The target is small ribosomal subunit protein bS16 from Hydrogenovibrio crunogenus.

Target sequence: MVVIRLARGGAKKNPYYRLMVADQRKSTNGRFIEQVGFYNPTARGQEEPLRLDMARIEHWVGQGAQLSPRVAKLVKDASK

Starting minibinder, 80 residues: QSKEEQEELIKKFRKLIRKFKDPEDKKYAEIIGAILIAQIKEGESKESIYNQTKRVLEIVPESQKSARKILKAYLKILKQ

Predicted complex (target, then binder):
Amino acid sequence: MVVIRLARGGAKKNPYYRLMVADQRKSTNGRFIEQVGFYNPTARGQEEPLRLDMARIEHWVGQGAQLSPRVAKLVKDASK
Amino acid sequence: QSKEEQEELIKKFRKLIRKFKDPEDKKYAEIIGAILIAQIKEGESKESIYNQTKRVLEIVPESQKSARKILKAYLKILKQ
Repeated sequence: MVVIRLARGGAKKNPYYRLMVADQRKSTNGRFIEQVGFYNPTARGQEEPLRLDMARIEHWVGQGAQLSPRVAKLVKDASK
Repeated sequence: QSKEEQEELIKKFRKLIRKFKDPEDKKYAEIIGAILIAQIKEGESKESIYNQTKRVLEIVPESQKSARKILKAYLKILKQ
């Protein structure tokens, strides 16, 4: 099953979030198929702070990809 | 901010996501929402998230209408 997951990276003081497409069945190796976006809230100068490749995101969603359980849980837990 | 304030803020984000009908707007709302919720859960202050999100909006190209619409909507919640 293909999932779109949020991966946090960057330095301790400069978080960087990547939107990754991964095959859930192979997740034990940490491999991913494609990066389809990023969010860099500490971007400097002319650096782009947000890019979502909506064409690629829509393609994967059309193939049945869902947000990862971790991301979905973050959103759902707030609604209790 | 307290756990109660974090959970109330996240609940407002989920309510906002449900308001969008356009598929592209909804997808942007879900993805950006997941990122902001992750920042909240990691302990980032409401004020810091507001300032970062506002800066992101100032840089995002006007051609990205859905992204800008969604960022503005989240900013209203973060501003109170």

All structures and outcomes described here are computed predictions, plausible but untested by experiment.

## Variant 1: E42Y and Q52Y

What would you expect if E42Y in helix 2 and Q52Y in helix 3 were applied to the starting binder?

Prediction: Expect weaker binding. Two flexible polar side chains become aromatic, but the binder has no reliable placement on the target before or after, so contacts cannot explain the decline. The starting design remains the template, the best design so far and the one that receives the next mutations.

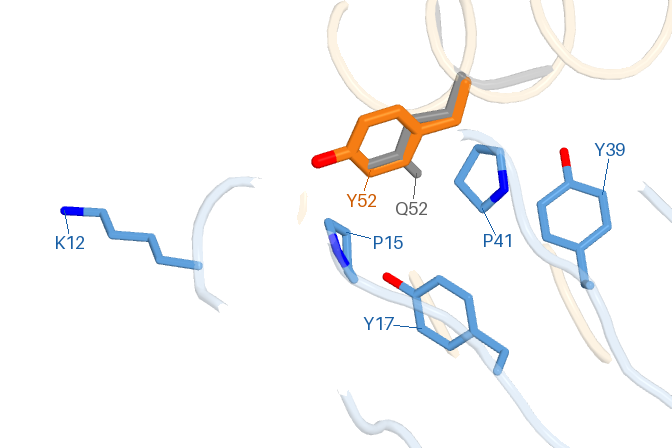
Q52Y with the old binder laid onto the new pose, showing the old side chain in gray, the new one in orange and target residues including Pro15, Tyr39 and Pro41 in blue. The close-ups each come from a single predicted structure, whose polar contacts are dashed; some don't hold up in repeat predictions, and the text doesn't count them.

## Variant 2: R14Y

You need a binder at least as good as the template. Does R14Y, in helix 1, clear that bar?

Prediction: Yes, it is expected to roughly match it. Trading a positive charge for an aromatic ring leaves the binding mode just as uncertain, and the mutation is not kept.

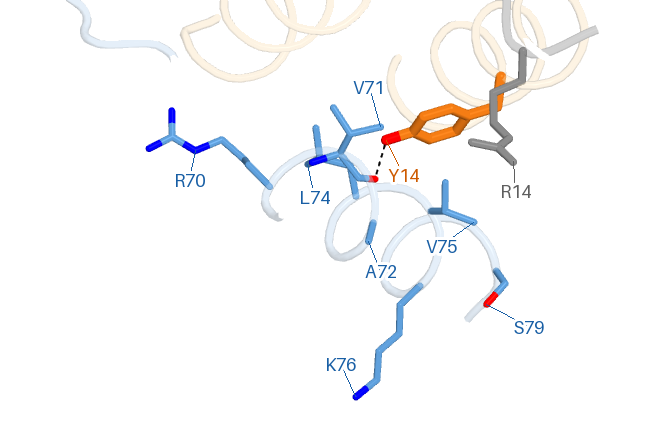
R14Y, shown with target Arg70, Val71, Leu74 and Val75.

## Variant 3: R14P and E30F

Does the variant with R14P in helix 1 and E30F in helix 2 show enhanced affinity over the template?

Prediction: No, predicted affinity is diminished. There is still no dependable interface to inspect. Proline lacks a backbone amide hydrogen and could disturb helix 1, but its effect cannot be separated from that of E30F. Both are dropped.

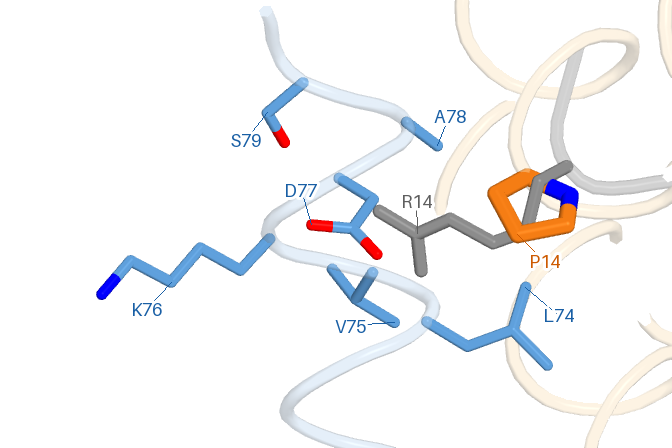
R14P, shown with the target stretch from Leu74 to Ser79.

## Variant 4: I10W and Q39K

Do I10W in helix 1 and Q39K in helix 2 make this a better binder?

Prediction: No, it is modelled as a worse one. One mutation adds bulk and the other a positive charge. With the docking still unsettled, the cause is unclear, and the starting design stays.

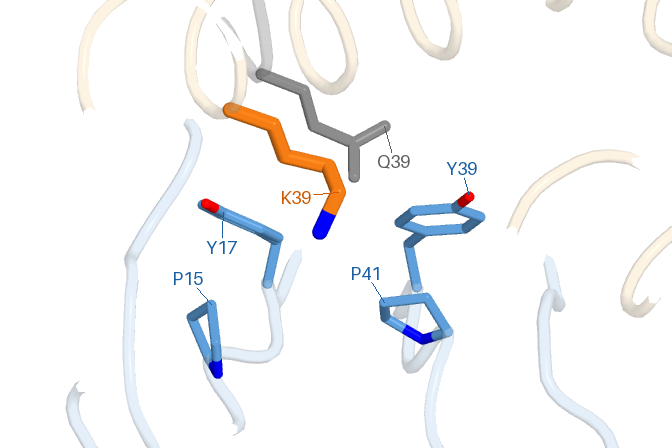
Q39K, shown with target Pro15, Tyr17, Tyr39 and Pro41.

## Variant 5: I31Y and I32W

Assuming the variant with I31Y and I32W were built, would it beat the template at binding the target?

Prediction: Probably not; it is expected to fall short. Neighbouring isoleucines in helix 2 become large aromatics that may be harder to accommodate, though there is no trustworthy complex to confirm this. Neither is retained.

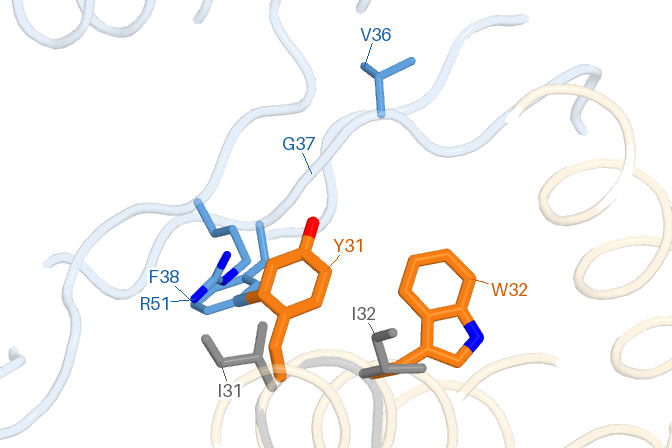
I31Y and I32W with the old binder laid onto the new pose, shown with target Val36, Gly37, Phe38 and Arg51.

## Variant 6: K26R and E44Y

How do K26R in helix 2 and E44Y in the following loop alter the way the binder recognises the target?

Prediction: Modelled recognition improves greatly, and a defined interface appears. Binder Tyr44 hydrogen-bonds to target Arg8 and the backbone of target Lys12, while resting against that lysine and target Pro15. Tyrosine suits such a site, offering a ring for nonpolar surfaces and a hydroxyl for polar partners.

Binder Arg26 makes no lasting contact, so E44Y is the likelier contributor, although it is not tested alone. Both mutations enter the template.

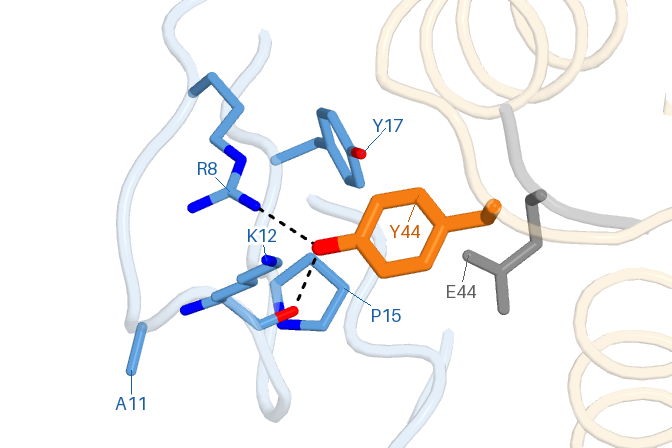
E44Y, shown with target Arg8, Lys12 and Pro15.

## Variant 7: I35V and R55K

What would you expect from applying I35V in helix 2 and R55K in helix 3?

Prediction: Expect much weaker binding. In the template, binder Ile35 nestles against target Leu6, Tyr17 and Tyr39, while binder Arg55 only grazes the target loop from Pro41 to Ala43. Both mutations look conservative, yet together they leave the binder without a reliable placement. This pair alone cannot show which is responsible, and the template stands.

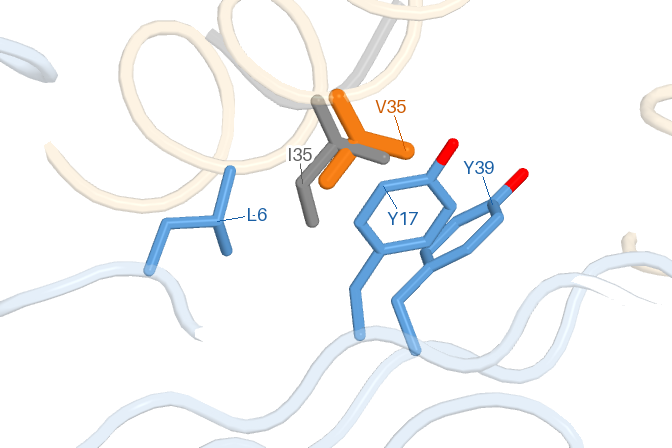
I35V, shown with target Leu6, Tyr17 and Tyr39.

## Variant 8: L36Y and Y44F

Is a variant with L36Y in helix 2 and Y44F in the loop at least as good as the template?

Prediction: Yes, computed binding is about equal. Binder Tyr36 merely brushes target Tyr39, as the leucine does. Binder Phe44 keeps its contact with target Pro15 but, lacking a hydroxyl, loses the hydrogen bonds to target Arg8 and Lys12.

Elsewhere, binder Tyr28 meets target Leu50, and binder Gln52 gains packing and a hydrogen bond with target Tyr39. Binder Ile17, Glu42 and Val60 lose interactions with target Val75, Tyr17 and Leu50, respectively. Gains may offset losses, so the hydroxyl seems dispensable in this setting. The template keeps Leu36 and Tyr44.

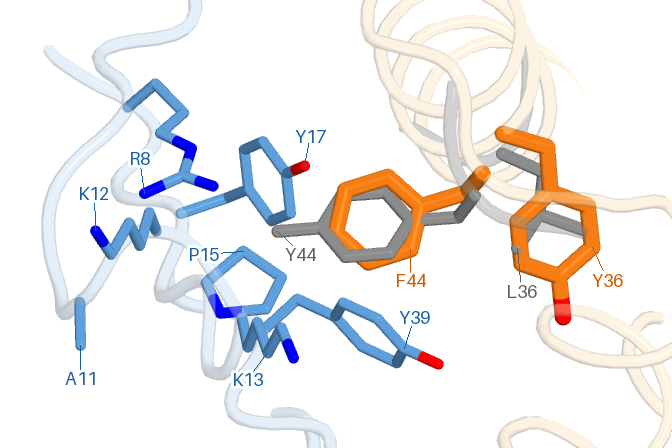
Y44F and L36Y, shown with target Arg8, Lys12, Pro15 and Tyr39.

## Variant 9: K27M and R55N

Do K27M in helix 2 and R55N in helix 3 enhance affinity over the template?

Prediction: Yes, predicted affinity is enhanced. Binder Met27 keeps the lysine's contact with target Met54 and also reaches target Ile57, placing an uncharged chain on a hydrophobic patch. Where arginine only skims the target loop, binder Asn55 hydrogen-bonds to its backbone at Pro41 and Ala43, a role that suits a short amide.

Binder Ile59 also gains contact with target Ala43, while binder Val60 leaves target Leu50. Either mutation could contribute, and both are carried forward.

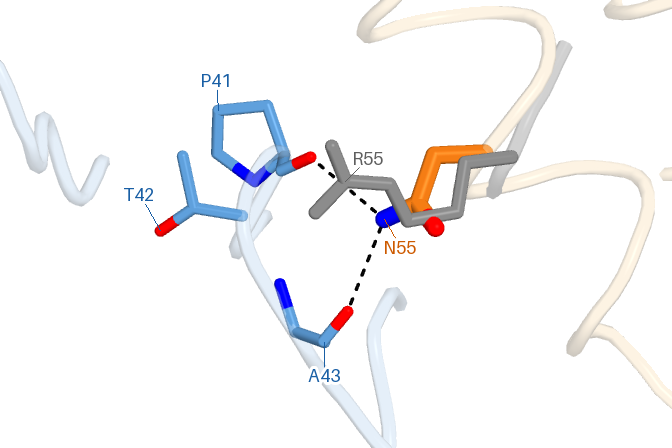
R55N, shown with target Pro41, Thr42 and Ala43.

## Variant 10: N55R

Does N55R, which restores the arginine in helix 3, make this a better binder?

Prediction: No, it is predicted to be a far worse one. The hydrogen bonds to the backbone of target Pro41 and Ala43 disappear, and binder Ile59 loses its hold on that alanine. Binder Arg55 also lies near target Arg44, where like charges probably repel. This single mutation isolates the value of Asn55, which stays in the template.

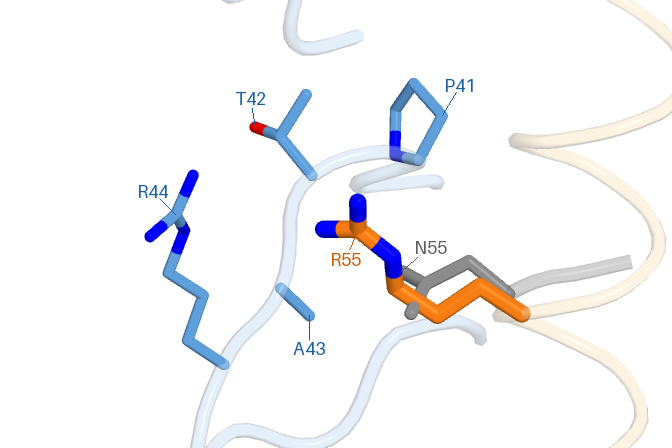
N55R, shown with target Pro41, Ala43 and Arg44.

## Variant 11: I59R

If the helix 3 variant I59R were built, would it beat the template?

Prediction: Most likely, yes; stronger binding is expected. Binder Ile59 lies against target Ala43 and Pro49. Arginine preserves those contacts, extends along target Arg44 and hydrogen-bonds to the backbone of target Gly45. Its long aliphatic stem apparently stands in for isoleucine while adding polar reach, so a nearby positive charge need not rule arginine out. I59R joins the template.

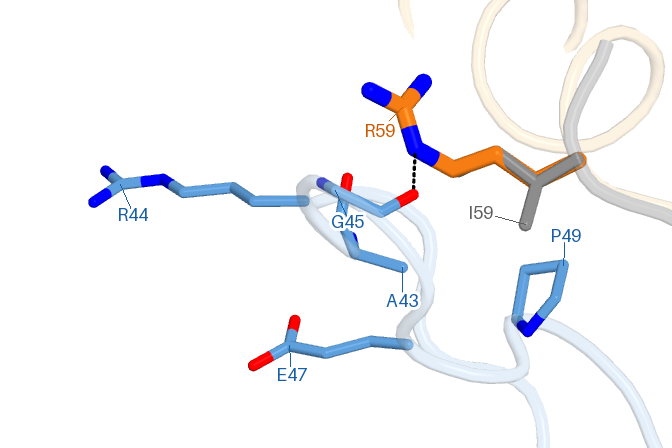
I59R, shown with target Ala43, Arg44, Gly45 and Pro49.

## Variant 12: Y44E and N55K

How do Y44E in the loop and N55K in helix 3 change recognition of the target?

Prediction: Computed recognition worsens sharply. Neither new side chain holds a stable contact. The binder gives up the tyrosine's interactions with target Arg8, Lys12 and Pro15, and the asparagine's hydrogen bonds to target Pro41 and Ala43.

Binder Arg59 gains a hydrogen bond to the backbone of target Glu47 but stops resting on target Ala43. Losing both anchors plausibly explains the drop, in unknown proportions. The template is unchanged.

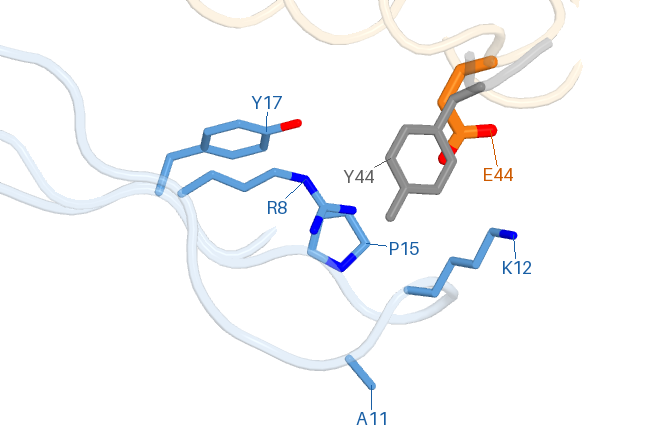
Y44E, shown with target Arg8, Lys12 and Pro15.

## Variant 13: A34V and V60W

What would you expect from A34V in helix 2 together with V60W in the loop after helix 3?

Prediction: Expect far weaker binding. Binder position 34 still touches target Val71, and position 60 still touches target Leu50. Binder Ile31 and Val56 even gain contacts, with target Ile57 and Leu50 respectively. The contacts therefore do not explain the result, though the extra bulk might strain the fit. Both mutations are discarded.

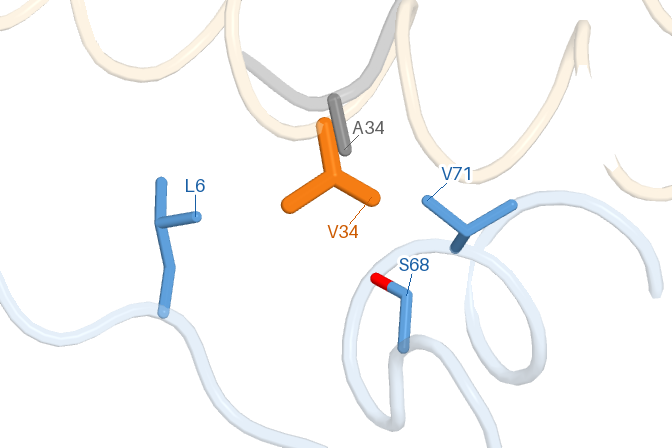
A34V, shown with target Leu6, Ser68 and Val71.

## Variant 14: I35V

You need to equal or exceed the template. Does I35V alone, in helix 2, meet that standard?

Prediction: Yes, predicted binding is about the same. Although a carbon smaller, valine still reaches target Leu6, Tyr17 and Tyr39. Binder Ile32 and Lys41 pick up target Tyr39 and Leu74, respectively, while binder Ala34 loses target Val71.

This tolerance points to R55K, or the combination, as the problem in variant 7, although the template has changed since then. Binder Ile35 is retained.

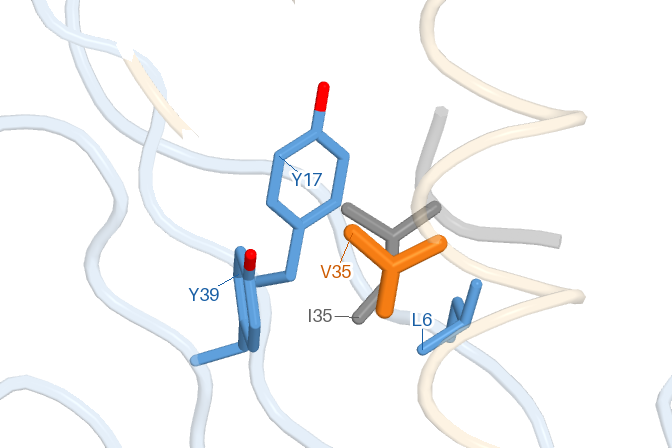
I35V, shown with target Leu6, Tyr17 and Tyr39.

## Variant 15: I35V and V56F

Does pairing I35V with V56F, in helix 3, give enhanced affinity over the template?

Prediction: No, modelled affinity is greatly diminished. Binder Val56 normally sits among target Tyr39, Pro41 and Pro49, but this variant no longer docks convincingly. Since I35V alone is tolerated on the same template, V56F is implicated, either by itself or in combination. The ring is probably too large for the site. Neither mutation is kept.

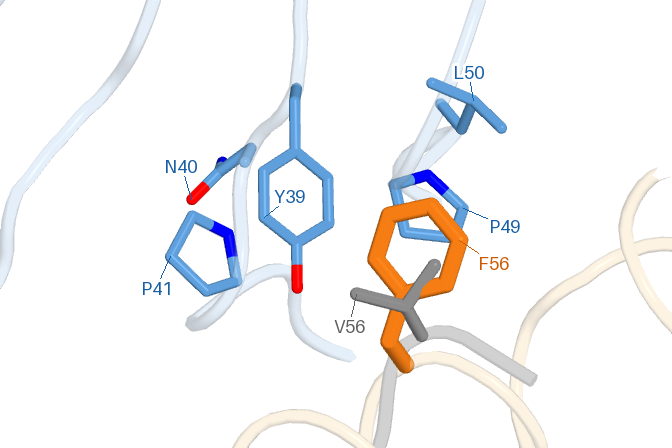
V56F, shown with target Tyr39, Pro41 and Pro49.

## Variant 16: Y28M and V56L

Assuming a variant with Y28M in helix 2 and V56L in helix 3 were built, would it outperform the template?

Prediction: Probably not; it is expected to fall far short. In the template, binder Tyr28 covers target Leu52 and Met54, and binder Val56 fits against target Tyr39, Pro41 and Pro49. With both replaced, the binder's position becomes uncertain. Leucine may crowd the site, as suspected for phenylalanine, but losing the tyrosine ring could matter too. The template stays.

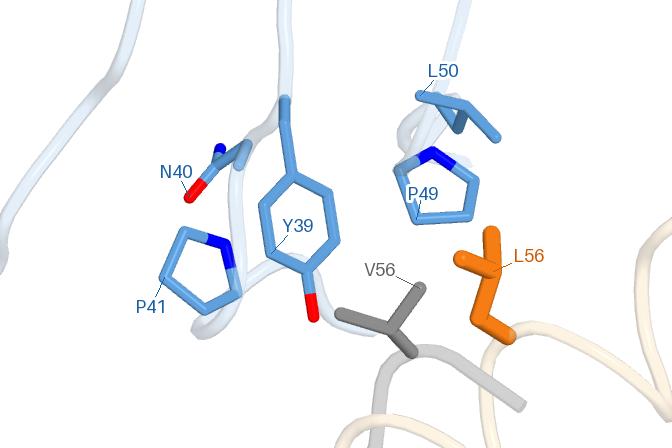
V56L, shown with target Tyr39, Pro41 and Pro49.

## Variant 17: I17K and Q52M

How do I17K in helix 1 and Q52M in helix 3 affect recognition of the target?

Prediction: Recognition is predicted to improve. Binder position 17 has no persistent target contact before or after. Binder Met52 keeps the glutamine's contact with target Pro41 and adds target Pro15, while binder Ala34 loses target Val71. A flexible nonpolar chain against proline rings is a plausible source of the gain, but the mutations are not tested separately. Both are kept.

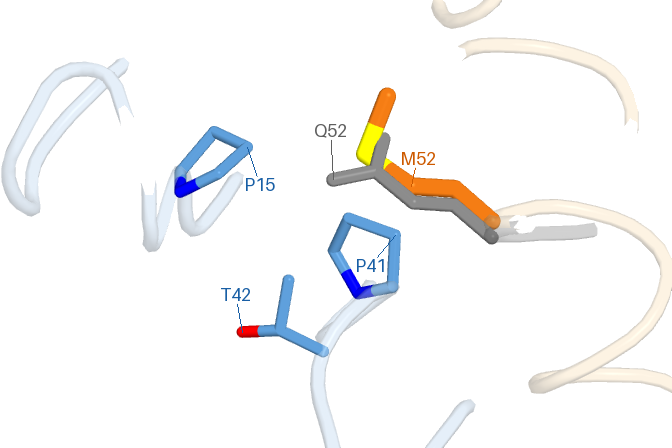
Q52M, shown with target Pro15, Pro41 and Thr42.

## The resulting design

Variant 17 is the best overall, carrying I17K, K26R, K27M, E44Y, Q52M, R55N and I59R. It has a confidently modelled interface and is predicted to bind far better than the starting design.

Final sequence: QSKEEQEELIKKFRKLKRKFKDPEDRMYAEIIGAILIAQIKEGYSKESIYNMTKNVLERVPESQKSARKILKAYLKILKQ

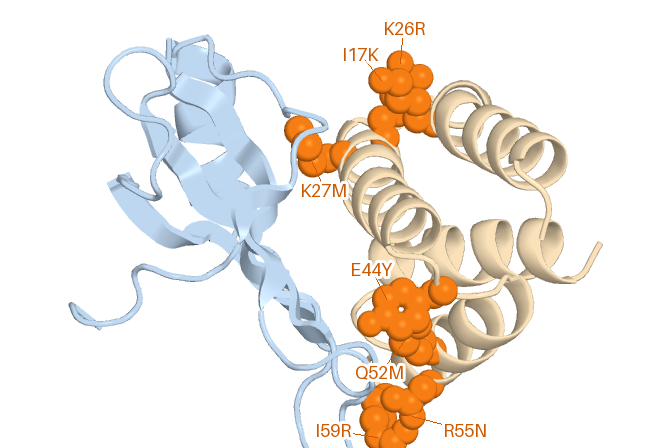
The whole final complex, with the target in pale blue, the binder in pale orange and side chains that differ from the start as orange spheres.

## What this target wants from a binder

The predictions favor a largely hydrophobic face on helix 2. Binder Met27, Tyr28 and Ile31 together cover target Leu19, Leu52, Met54, Ile57 and Leu67, though their individual contributions are untested. Binder position 35 accepts isoleucine or valine against target Leu6, Tyr17 and Tyr39.

At the end of that helix, binder Glu42 forms a salt bridge with target Arg8 and a hydrogen bond to target Tyr17. An aromatic ring at binder position 44 appears favored against target Pro15, with tyrosine adding hydrogen bonds and phenylalanine comparable when paired with L36Y.

On binder helix 3, the predictions favor a compact valine at 56 and possibly methionine at 52, both against target prolines. The clearest evidence supports asparagine at 55 and arginine at 59, which hydrogen-bond to the target's loop backbone from Pro41 to Gly45.

The predictions argue against long positive side chains at binder position 55 and, from paired mutations only, against glutamate at 44, extra bulk at 56, and enlarging 34 and 60 together.